# Design notes: an antibody Fv against a LysM domain-containing protein from Colletotrichum

Target, LysM domain-containing protein (Colletotrichum): MAPPSSHHEQNRPLPRHPPPDMTTTTAAGAGATPSPIQDGMVANCVAFYLVRSGDGCWAISDAKGIALDDFYGWNPAVKTDCTGLQANVYVCVGVAFSK

Starting binder, an antibody Fv numbered sequentially along each chain (H: heavy, L: light): VH: QVQLVQSGAEVKKPGASVKVSCKASGYTFTSYWIHWVRQAPGQGLEWMGNIYHYTGYTNYAEKFKNRVTMTRDTSISTAYMELSRLRSDDTAVYYCARLRPLSPDIYWGQGTLVTVSS VL: DIVMTQSPLSLPVTPGEPASISCRSSQNFVDSEGIYALEWYLQKPGQSPQLLIYKVSNRASGVPDRFSGSGSGTDFTLKISRVEAEDVGVYYCFQHLRTPATFGQGTKVEIK

Every structure and every binding outcome below is computed from a modelled interface, not measured.

## H:p.Tyr54Arg with H:p.Pro101Gly

According to the structural model, H:p.Tyr54Arg and H:p.Pro101Gly together decrease binding to the target relative to the starting design, which stays the best design so far. H:Tyr54, in CDR-H2, packs against target Asn44 and hydrogen-bonds to it and to the backbone of Ala96. H:Pro101, in CDR-H3, packs against target Asp69. Neither replacement can be placed reliably. A likely reason is lost packing, since Arg has no aromatic ring and Gly has no side chain, but the pair does not show which change matters more.

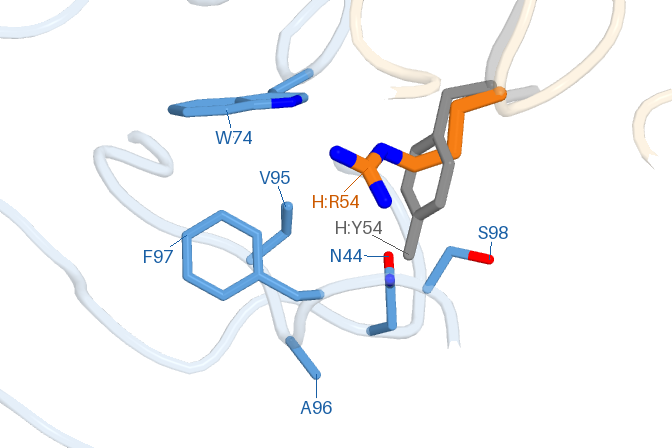
H:p.Tyr54Arg, with the old side chain gray, the new one orange and target residues including Asn44 and Ala96 blue, laid onto the earlier design's pose. Only one of the repeated predictions is pictured each time, with dashes for its possible hydrogen bonds; some don't hold up in repeat predictions, and the text doesn't count them.

## H:p.Leu99Tyr with L:p.Glu33Thr

Once H:p.Leu99Tyr and L:p.Glu33Thr are made, the binder is predicted to grip the target far more loosely than the best design so far, so neither change is kept. H:Leu99, in CDR-H3, only grazes target Asp69. L:Glu33, in CDR-L1, does much more: it packs against Gly56 and Trp58, and its side chain hydrogen-bonds to the backbone of Cys57, Trp58 and Ala59. The model settles on no dependable position for either new residue. Thr is shorter than Glu and uncharged, which probably costs some of that bonding, though the bulkier Tyr may contribute too.

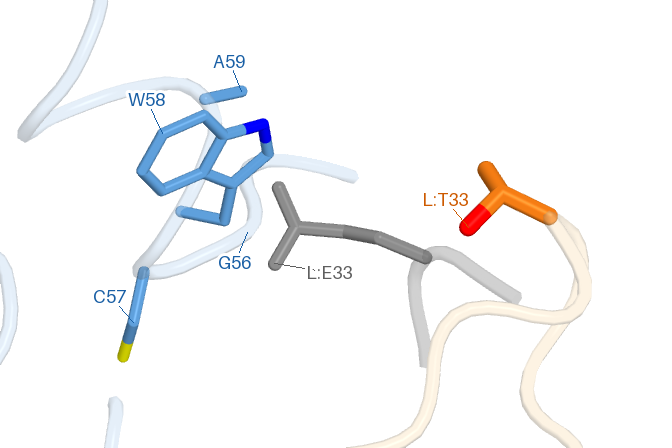
L:p.Glu33Thr laid onto the earlier design's pose, beside target Gly56, Cys57, Trp58 and Ala59.

## H:p.Thr55Arg with L:p.Leu97Phe

Binding after H:p.Thr55Arg and L:p.Leu97Phe is predicted to be weaker than in the best design so far, which is still the starting one. H:Thr55, in CDR-H2, makes only slight contact with target Val42. L:Leu97, in CDR-L3, works through its backbone, which hydrogen-bonds to Thr80 and to the backbone of Asp81. Contacts for Arg and Phe remain unresolved. Both new side chains are larger than the old ones, so crowding is a plausible cause, but the two effects cannot be separated.

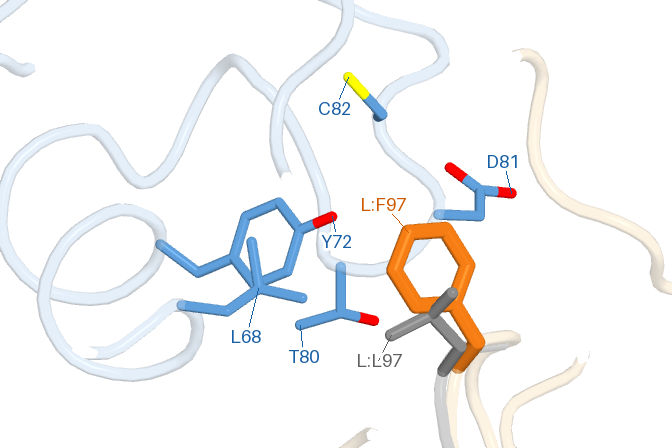
L:p.Leu97Phe laid onto the earlier design's pose, with target Thr80, Asp81 and nearby residues.

## H:p.Arg100Pro with L:p.Glu33Asn

The predicted binding call for H:p.Arg100Pro with L:p.Glu33Asn against the target is a loss, and the starting design remains the best so far. H:Arg100, in CDR-H3, packs against target Asp69 and forms salt bridges with Asp69 and Asp70. L:Glu33 holds the Gly56 to Ala59 stretch as before. The model offers no trustworthy view of Pro or Asn in place. Pro cannot supply the positive charge that pairs with the two acids, which probably hurts; the share due to Asn is unknown.

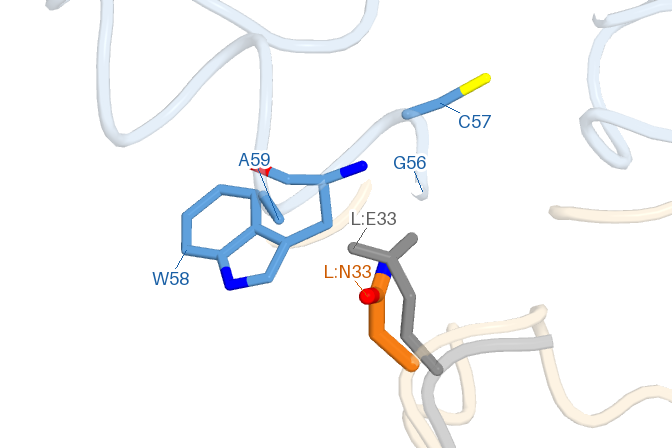
L:p.Glu33Asn laid onto the earlier design's pose, beside target Gly56, Cys57, Trp58 and Ala59.

## H:p.Tyr52Trp with L:p.Leu97Arg

According to the structural model, H:p.Tyr52Trp and L:p.Leu97Arg together greatly decrease binding compared with the best design so far, and both are dropped. H:Tyr52, in CDR-H2, hydrogen-bonds to target Asp70 and Trp74 and packs against Gly73 and Trp74. L:Leu97 makes its backbone bonds to Thr80 and Asp81. Neither substitute gets a firm placement. Trp keeps an aromatic character but is bulkier and lacks the Tyr hydroxyl, a possible reason for the loss; Arg at L:97 may be equally responsible.

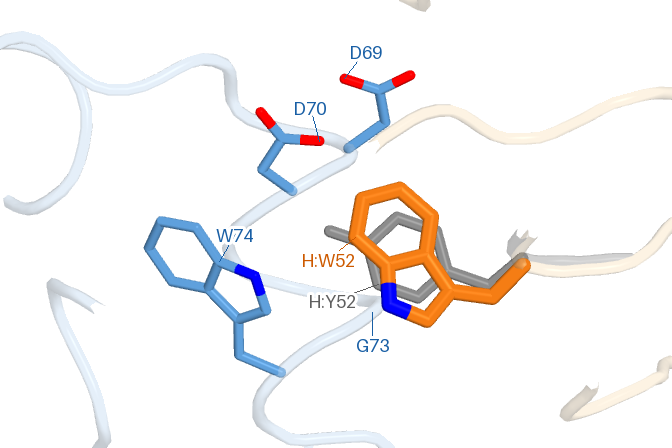
H:p.Tyr52Trp laid onto the earlier design's pose, with target Asp69, Asp70, Gly73 and Trp74.

## H:p.His53Phe with H:p.Pro101Phe

Once H:p.His53Phe and H:p.Pro101Phe are made, the binder is predicted to grip the target more tightly than the starting design does. Both changes are carried forward in the new best design. H:53, in CDR-H2, has no steady target contact before or after. H:Pro101 packs only on Asp69, whereas H:Phe101 packs on Asp69, Tyr72 and Thr80, and its backbone hydrogen-bonds to Asp69. The binder's pose also shifts: H:Thr55 now packs on Val42, while H:Leu102 gives up Trp58 and Leu68. The larger aromatic side chain at H:101 probably helps by covering more surface, though the contribution of H:Phe53 is untested alone.

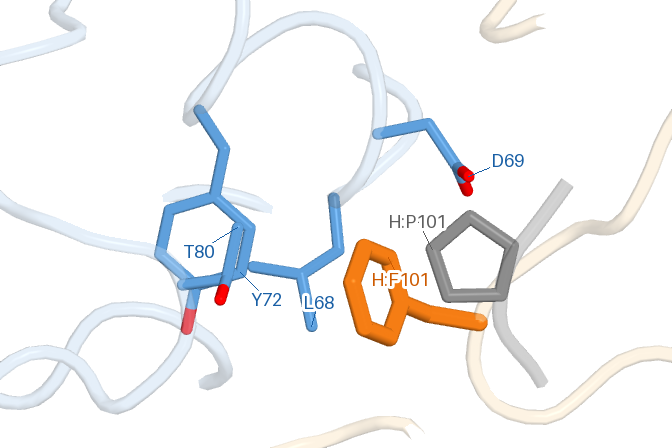
H:p.Pro101Phe with target Leu68, Asp69, Tyr72 and Thr80.

## H:p.Arg100Tyr with L:p.Glu33Asp

Binding after H:p.Arg100Tyr and L:p.Glu33Asp is predicted to be far weaker than in the best design so far, so both positions keep their residues. In the shifted pose, H:Arg100 packs on target Asp69 and keeps its salt bridge there. L:Glu33 still packs on Gly56 and Trp58 and bonds to the backbone from Cys57 to Ala59. The new residues' contacts are left uncertain. Tyr has no positive charge to offer Asp69, a likely cost, while Asp is acidic like Glu but shorter; the pair leaves their shares open.

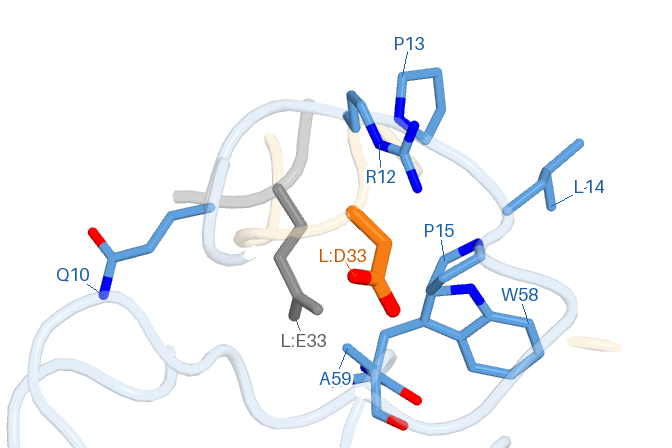
L:p.Glu33Asp laid onto the earlier design's pose, with target residues including Trp58 and Ala59.

## H:p.Trp33Phe with L:p.Glu33Asp

The predicted binding call for H:p.Trp33Phe with L:p.Glu33Asp against the target is a large loss relative to the best design so far, which stands. H:Trp33, in CDR-H1, packs on target Asp69 and Gly73, and its side chain hydrogen-bonds to the backbone of Asp69. L:Glu33 has the same role as above. Again the model cannot fix either replacement with confidence. Phe is aromatic but cannot make the hydrogen bond that Trp makes, which may explain part of the drop; the shorter Asp may explain the rest.

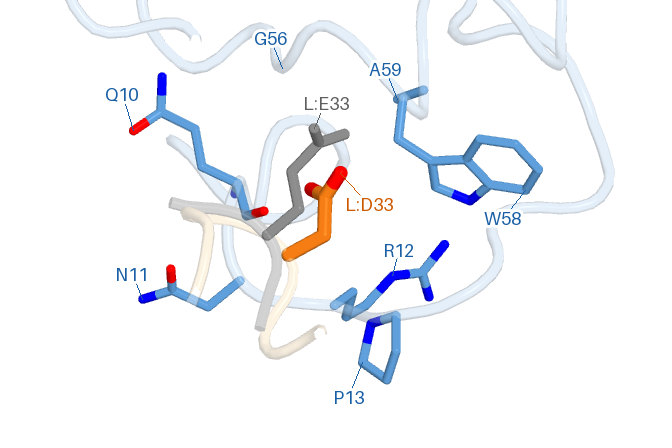
L:p.Glu33Asp laid onto the earlier design's pose, with target residues including Gly56, Trp58 and Ala59.

## H:p.Tyr52Trp with H:p.Tyr57Arg

According to the structural model, H:p.Tyr52Trp and H:p.Tyr57Arg together greatly decrease binding to the target, and the best design so far is unchanged. Its H:Tyr52 hydrogen-bonds to target Asp70 and Trp74 and packs on Asp70, Gly73 and Trp74. H:Tyr57, also in CDR-H2, packs on Pro76. Where Trp and Arg would sit is unclear. Exchanging an aromatic ring for a charged chain beside Pro76 probably weakens packing there, but Trp at H:52 is an equally possible culprit.

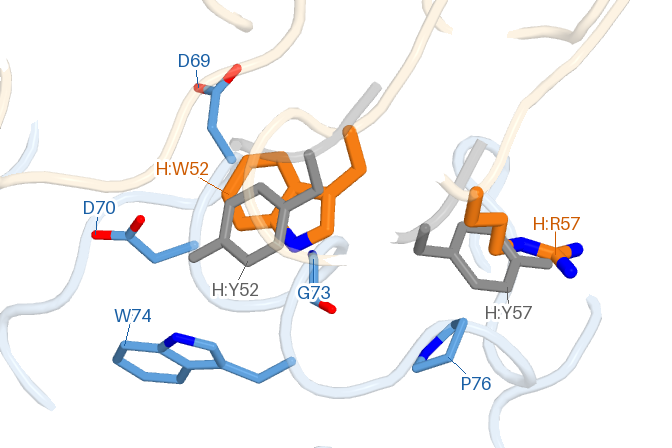
H:p.Tyr52Trp and H:p.Tyr57Arg, with target Asp70, Gly73, Trp74 and Pro76 among the residues drawn.

## H:p.Tyr52Ile with L:p.Glu33Leu

Once H:p.Tyr52Ile and L:p.Glu33Leu are made, the binder is predicted to grip the target far more loosely than the best design so far, and neither is adopted. H:Tyr52 brings its bonds to target Asp70 and Trp74, and L:Glu33 its bonds to the backbone of Cys57, Trp58 and Ala59. The model gives no clear contacts for the new pair. Ile and Leu are both purely hydrophobic, so neither side chain can replace those hydrogen bonds, a probable cause that the two changes share.

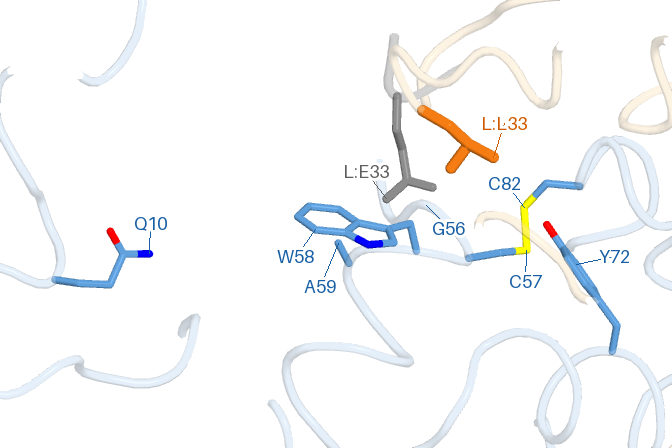
L:p.Glu33Leu with target residues including Gly56, Cys57, Trp58 and Ala59.

## H:p.Ser31Glu with H:p.Tyr54Asp

Binding after H:p.Ser31Glu and H:p.Tyr54Asp is predicted to be far weaker than in the best design so far, which is retained. H:Ser31, in CDR-H1, lightly touches target Asp70 and Trp74. H:Tyr54 now packs on Val42, Asn44 and Val95 and hydrogen-bonds to Asn44 and the backbone of Ala96. No new contact can be assigned securely. Glu brings negative charge towards Asp70, and Asp lacks the ring that packs on the two valines; either could drive the loss.

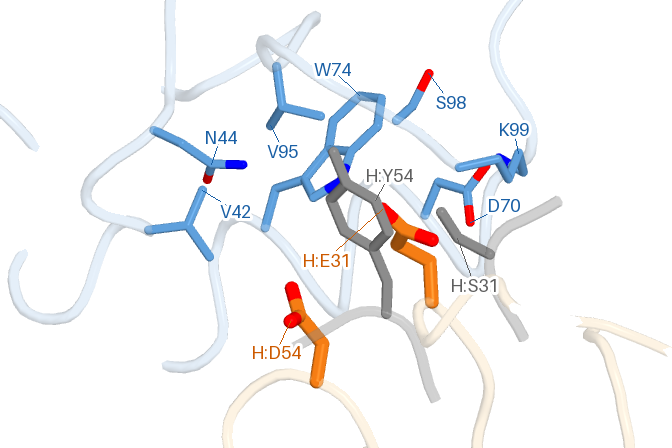
H:p.Ser31Glu and H:p.Tyr54Asp, with target Val42, Asn44, Asp70, Trp74 and Val95 among the residues drawn.

## H:p.Tyr52Thr

The predicted binding call for H:p.Tyr52Thr against the target is a large loss, so H:Tyr52 stays in the best design so far. This change is made alone, so the loss belongs to this position. Tyr bonds to target Asp70 and Trp74 and packs on Asp70, Gly73 and Trp74; Thr has no reliably modelled contacts. Thr retains a hydroxyl but is small and has no ring, which suggests that the hydroxyl by itself is not enough here.

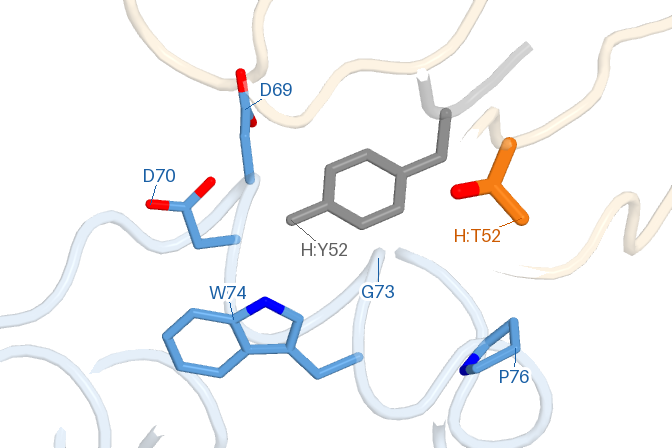
H:p.Tyr52Thr with target Asp70, Gly73, Trp74 and neighbouring residues.

## H:p.Tyr54Arg with L:p.Asp31Glu

According to the structural model, H:p.Tyr54Arg and L:p.Asp31Glu together greatly decrease binding compared with the best design so far, and both are set aside. H:Tyr54 packs on target Val42, Asn44 and Val95 and bonds to Asn44 and Ala96. L:Asp31, in CDR-L1, only skims Asp81. Neither new side chain is confidently positioned. Arg has no aromatic ring to set against the valines, a likely weakness, and the milder swap of one acid for a longer one cannot be judged separately.

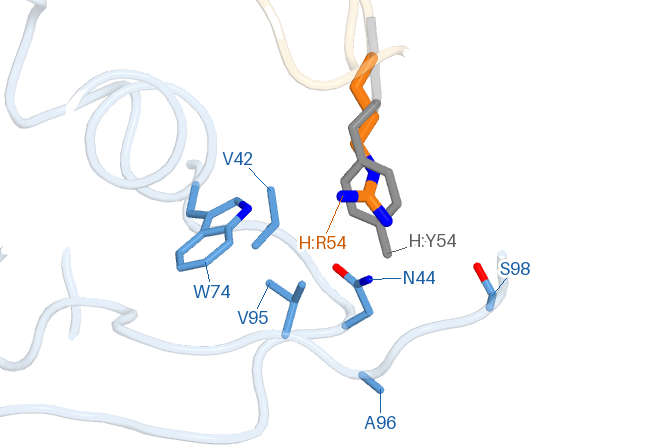
H:p.Tyr54Arg with target Val42, Asn44, Val95, Ala96 and neighbouring residues.

## L:p.Leu97Asn

Once L:p.Leu97Asn is made, the binder is predicted to grip the target far more tightly than the best design so far. The change is carried forward, and because it is made alone, the gain is its own. L:Leu97 makes a backbone hydrogen bond to target Thr80 and packs on Asp81. L:Asn97 keeps the Thr80 bond and adds one between its backbone and that of Asp81. Nearby, L:Asp31 packs on Asp81, while L:Ser32 packs on Cys82 and pairs with Asp81, backbone to backbone. Asn is polar, which probably suits this acidic edge better than Leu.

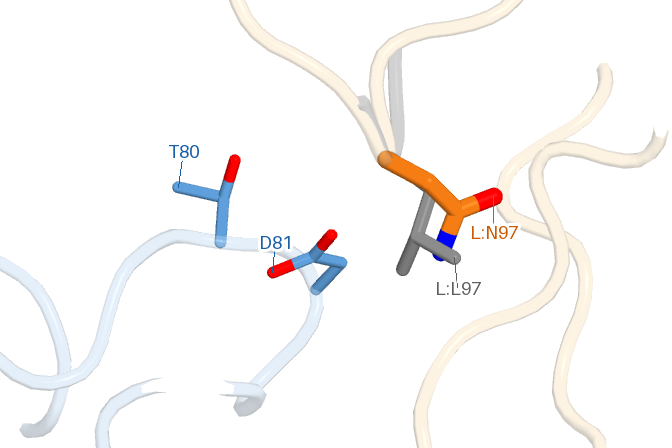
L:p.Leu97Asn with target Thr80 and Asp81.

## H:p.Arg100Trp with H:p.Phe101Leu

Binding after H:p.Arg100Trp and H:p.Phe101Leu is predicted to be far weaker than in the best design so far, which keeps Arg and Phe. H:Arg100 packs on target Asp69 and forms a salt bridge with it. H:Phe101 packs on Leu68, Asp69, Tyr72 and Thr80, with a backbone bond to Asp69. The replacements have no settled contacts in the model. Trp lacks the positive charge and Leu lacks the ring, so both may contribute.

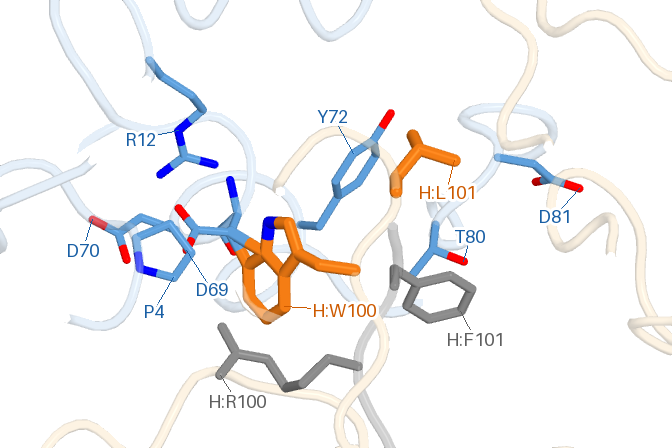
H:p.Arg100Trp and H:p.Phe101Leu, with target Asp69, Asp70, Tyr72 and Thr80 among the residues drawn.

## H:p.Ser31Asn with H:p.Tyr57Asp

The predicted binding call for H:p.Ser31Asn with H:p.Tyr57Asp against the target is a large loss, and the best design so far carries on unchanged. Here the new contacts are visible. H:Ser31 barely reaches target Asp70 and Phe97, while H:Asn31 packs on Asp70 and hydrogen-bonds to it. H:Tyr57 packs on Pro76, but H:Asp57 holds nothing steadily. H:Leu102 gains Trp58 as H:Thr55 loses Val42. Losing the aromatic ring at Pro76 probably outweighs the added bond, although the contacts alone hardly account for so large a drop.

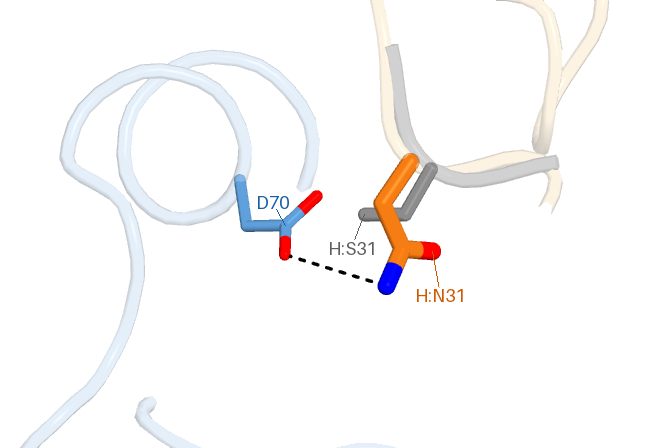
H:p.Ser31Asn beside target Asp70, with the old binder laid onto the new pose.

## H:p.Leu99Val with L:p.Ile35Lys

According to the structural model, H:p.Leu99Val and L:p.Ile35Lys together increase binding to the target beyond the best design so far, and both are carried forward. H:99 grazes target Asp69 before and after. L:35, in CDR-L1, packs on Trp58 as Ile and still does as Lys. Elsewhere, H:Trp33 adds packing on Tyr72. These small differences do not clearly explain the gain, and the two changes are never separated.

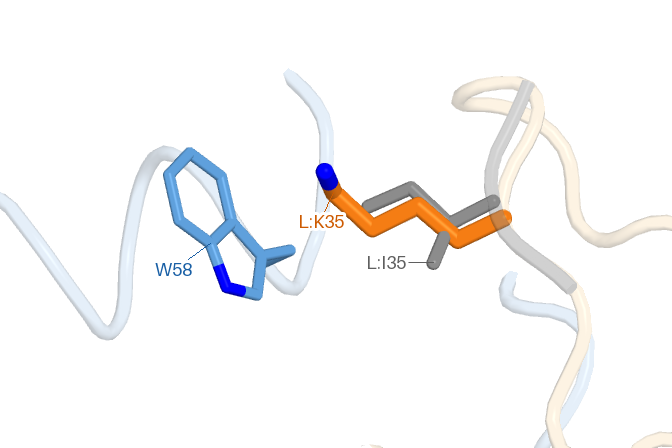
L:p.Ile35Lys with target Trp58.

## The best design overall

The last design is the best overall, with a predicted gain over the start that is large. It carries H:p.His53Phe, H:p.Leu99Val, H:p.Pro101Phe, L:p.Ile35Lys and L:p.Leu97Asn.

Final binder sequence: VH: QVQLVQSGAEVKKPGASVKVSCKASGYTFTSYWIHWVRQAPGQGLEWMGNIYFYTGYTNYAEKFKNRVTMTRDTSISTAYMELSRLRSDDTAVYYCARVRFLSPDIYWGQGTLVTVSS VL: DIVMTQSPLSLPVTPGEPASISCRSSQNFVDSEGKYALEWYLQKPGQSPQLLIYKVSNRASGVPDRFSGSGSGTDFTLKISRVEAEDVGVYYCFQHNRTPATFGQGTKVEIK

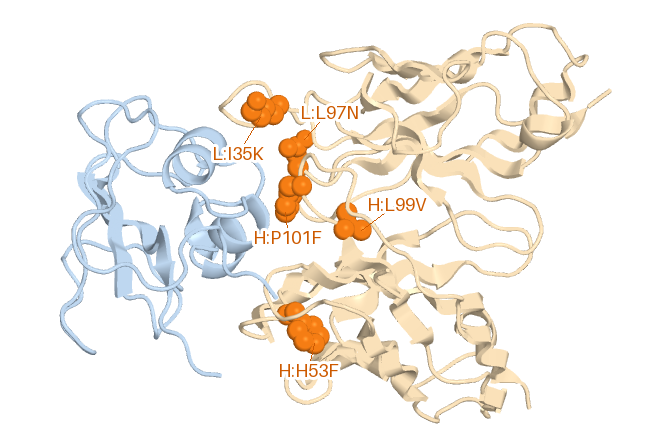
The whole final complex, target pale blue and binder pale orange, with the side chains that differ from the start as orange spheres.

## What this target wants from a binder

The predictions favor a heavy chain that brings aromatic side chains to the target's helices and loops. H:Tyr52 is the clearest case: Thr alone is costly, and Trp and Ile fare badly in combinations, so a ring with a hydroxyl seems to suit Asp70 and Trp74. Tyr at H:54 and H:57 and Trp at H:33 also look worth keeping, though their replacements are tested only in pairs. At H:101, a large aromatic appears to suit the surface around Asp69 and Tyr72, again on paired evidence.

Charge matters around the target's acids. H:Arg100 faces Asp69, and every design that removes its positive charge is predicted to lose, always with a second change present. L:Arg98, never altered, forms a salt bridge with Asp81.

On the light chain, L:Glu33 is best left alone: Thr, Asn, Asp and Leu all appear in losing pairs, which hints that both its length and its acid group count. L:97 favors Asn, the one gain here that a single change isolates, while Phe and Arg there sit in losing pairs. Lys at L:35 is compatible with packing on Trp58, but its own benefit is unproven.

What to avoid, on these predictions, is trimming the aromatic residues of CDR-H2, removing the positive charge at H:100, or placing bulky side chains at L:97.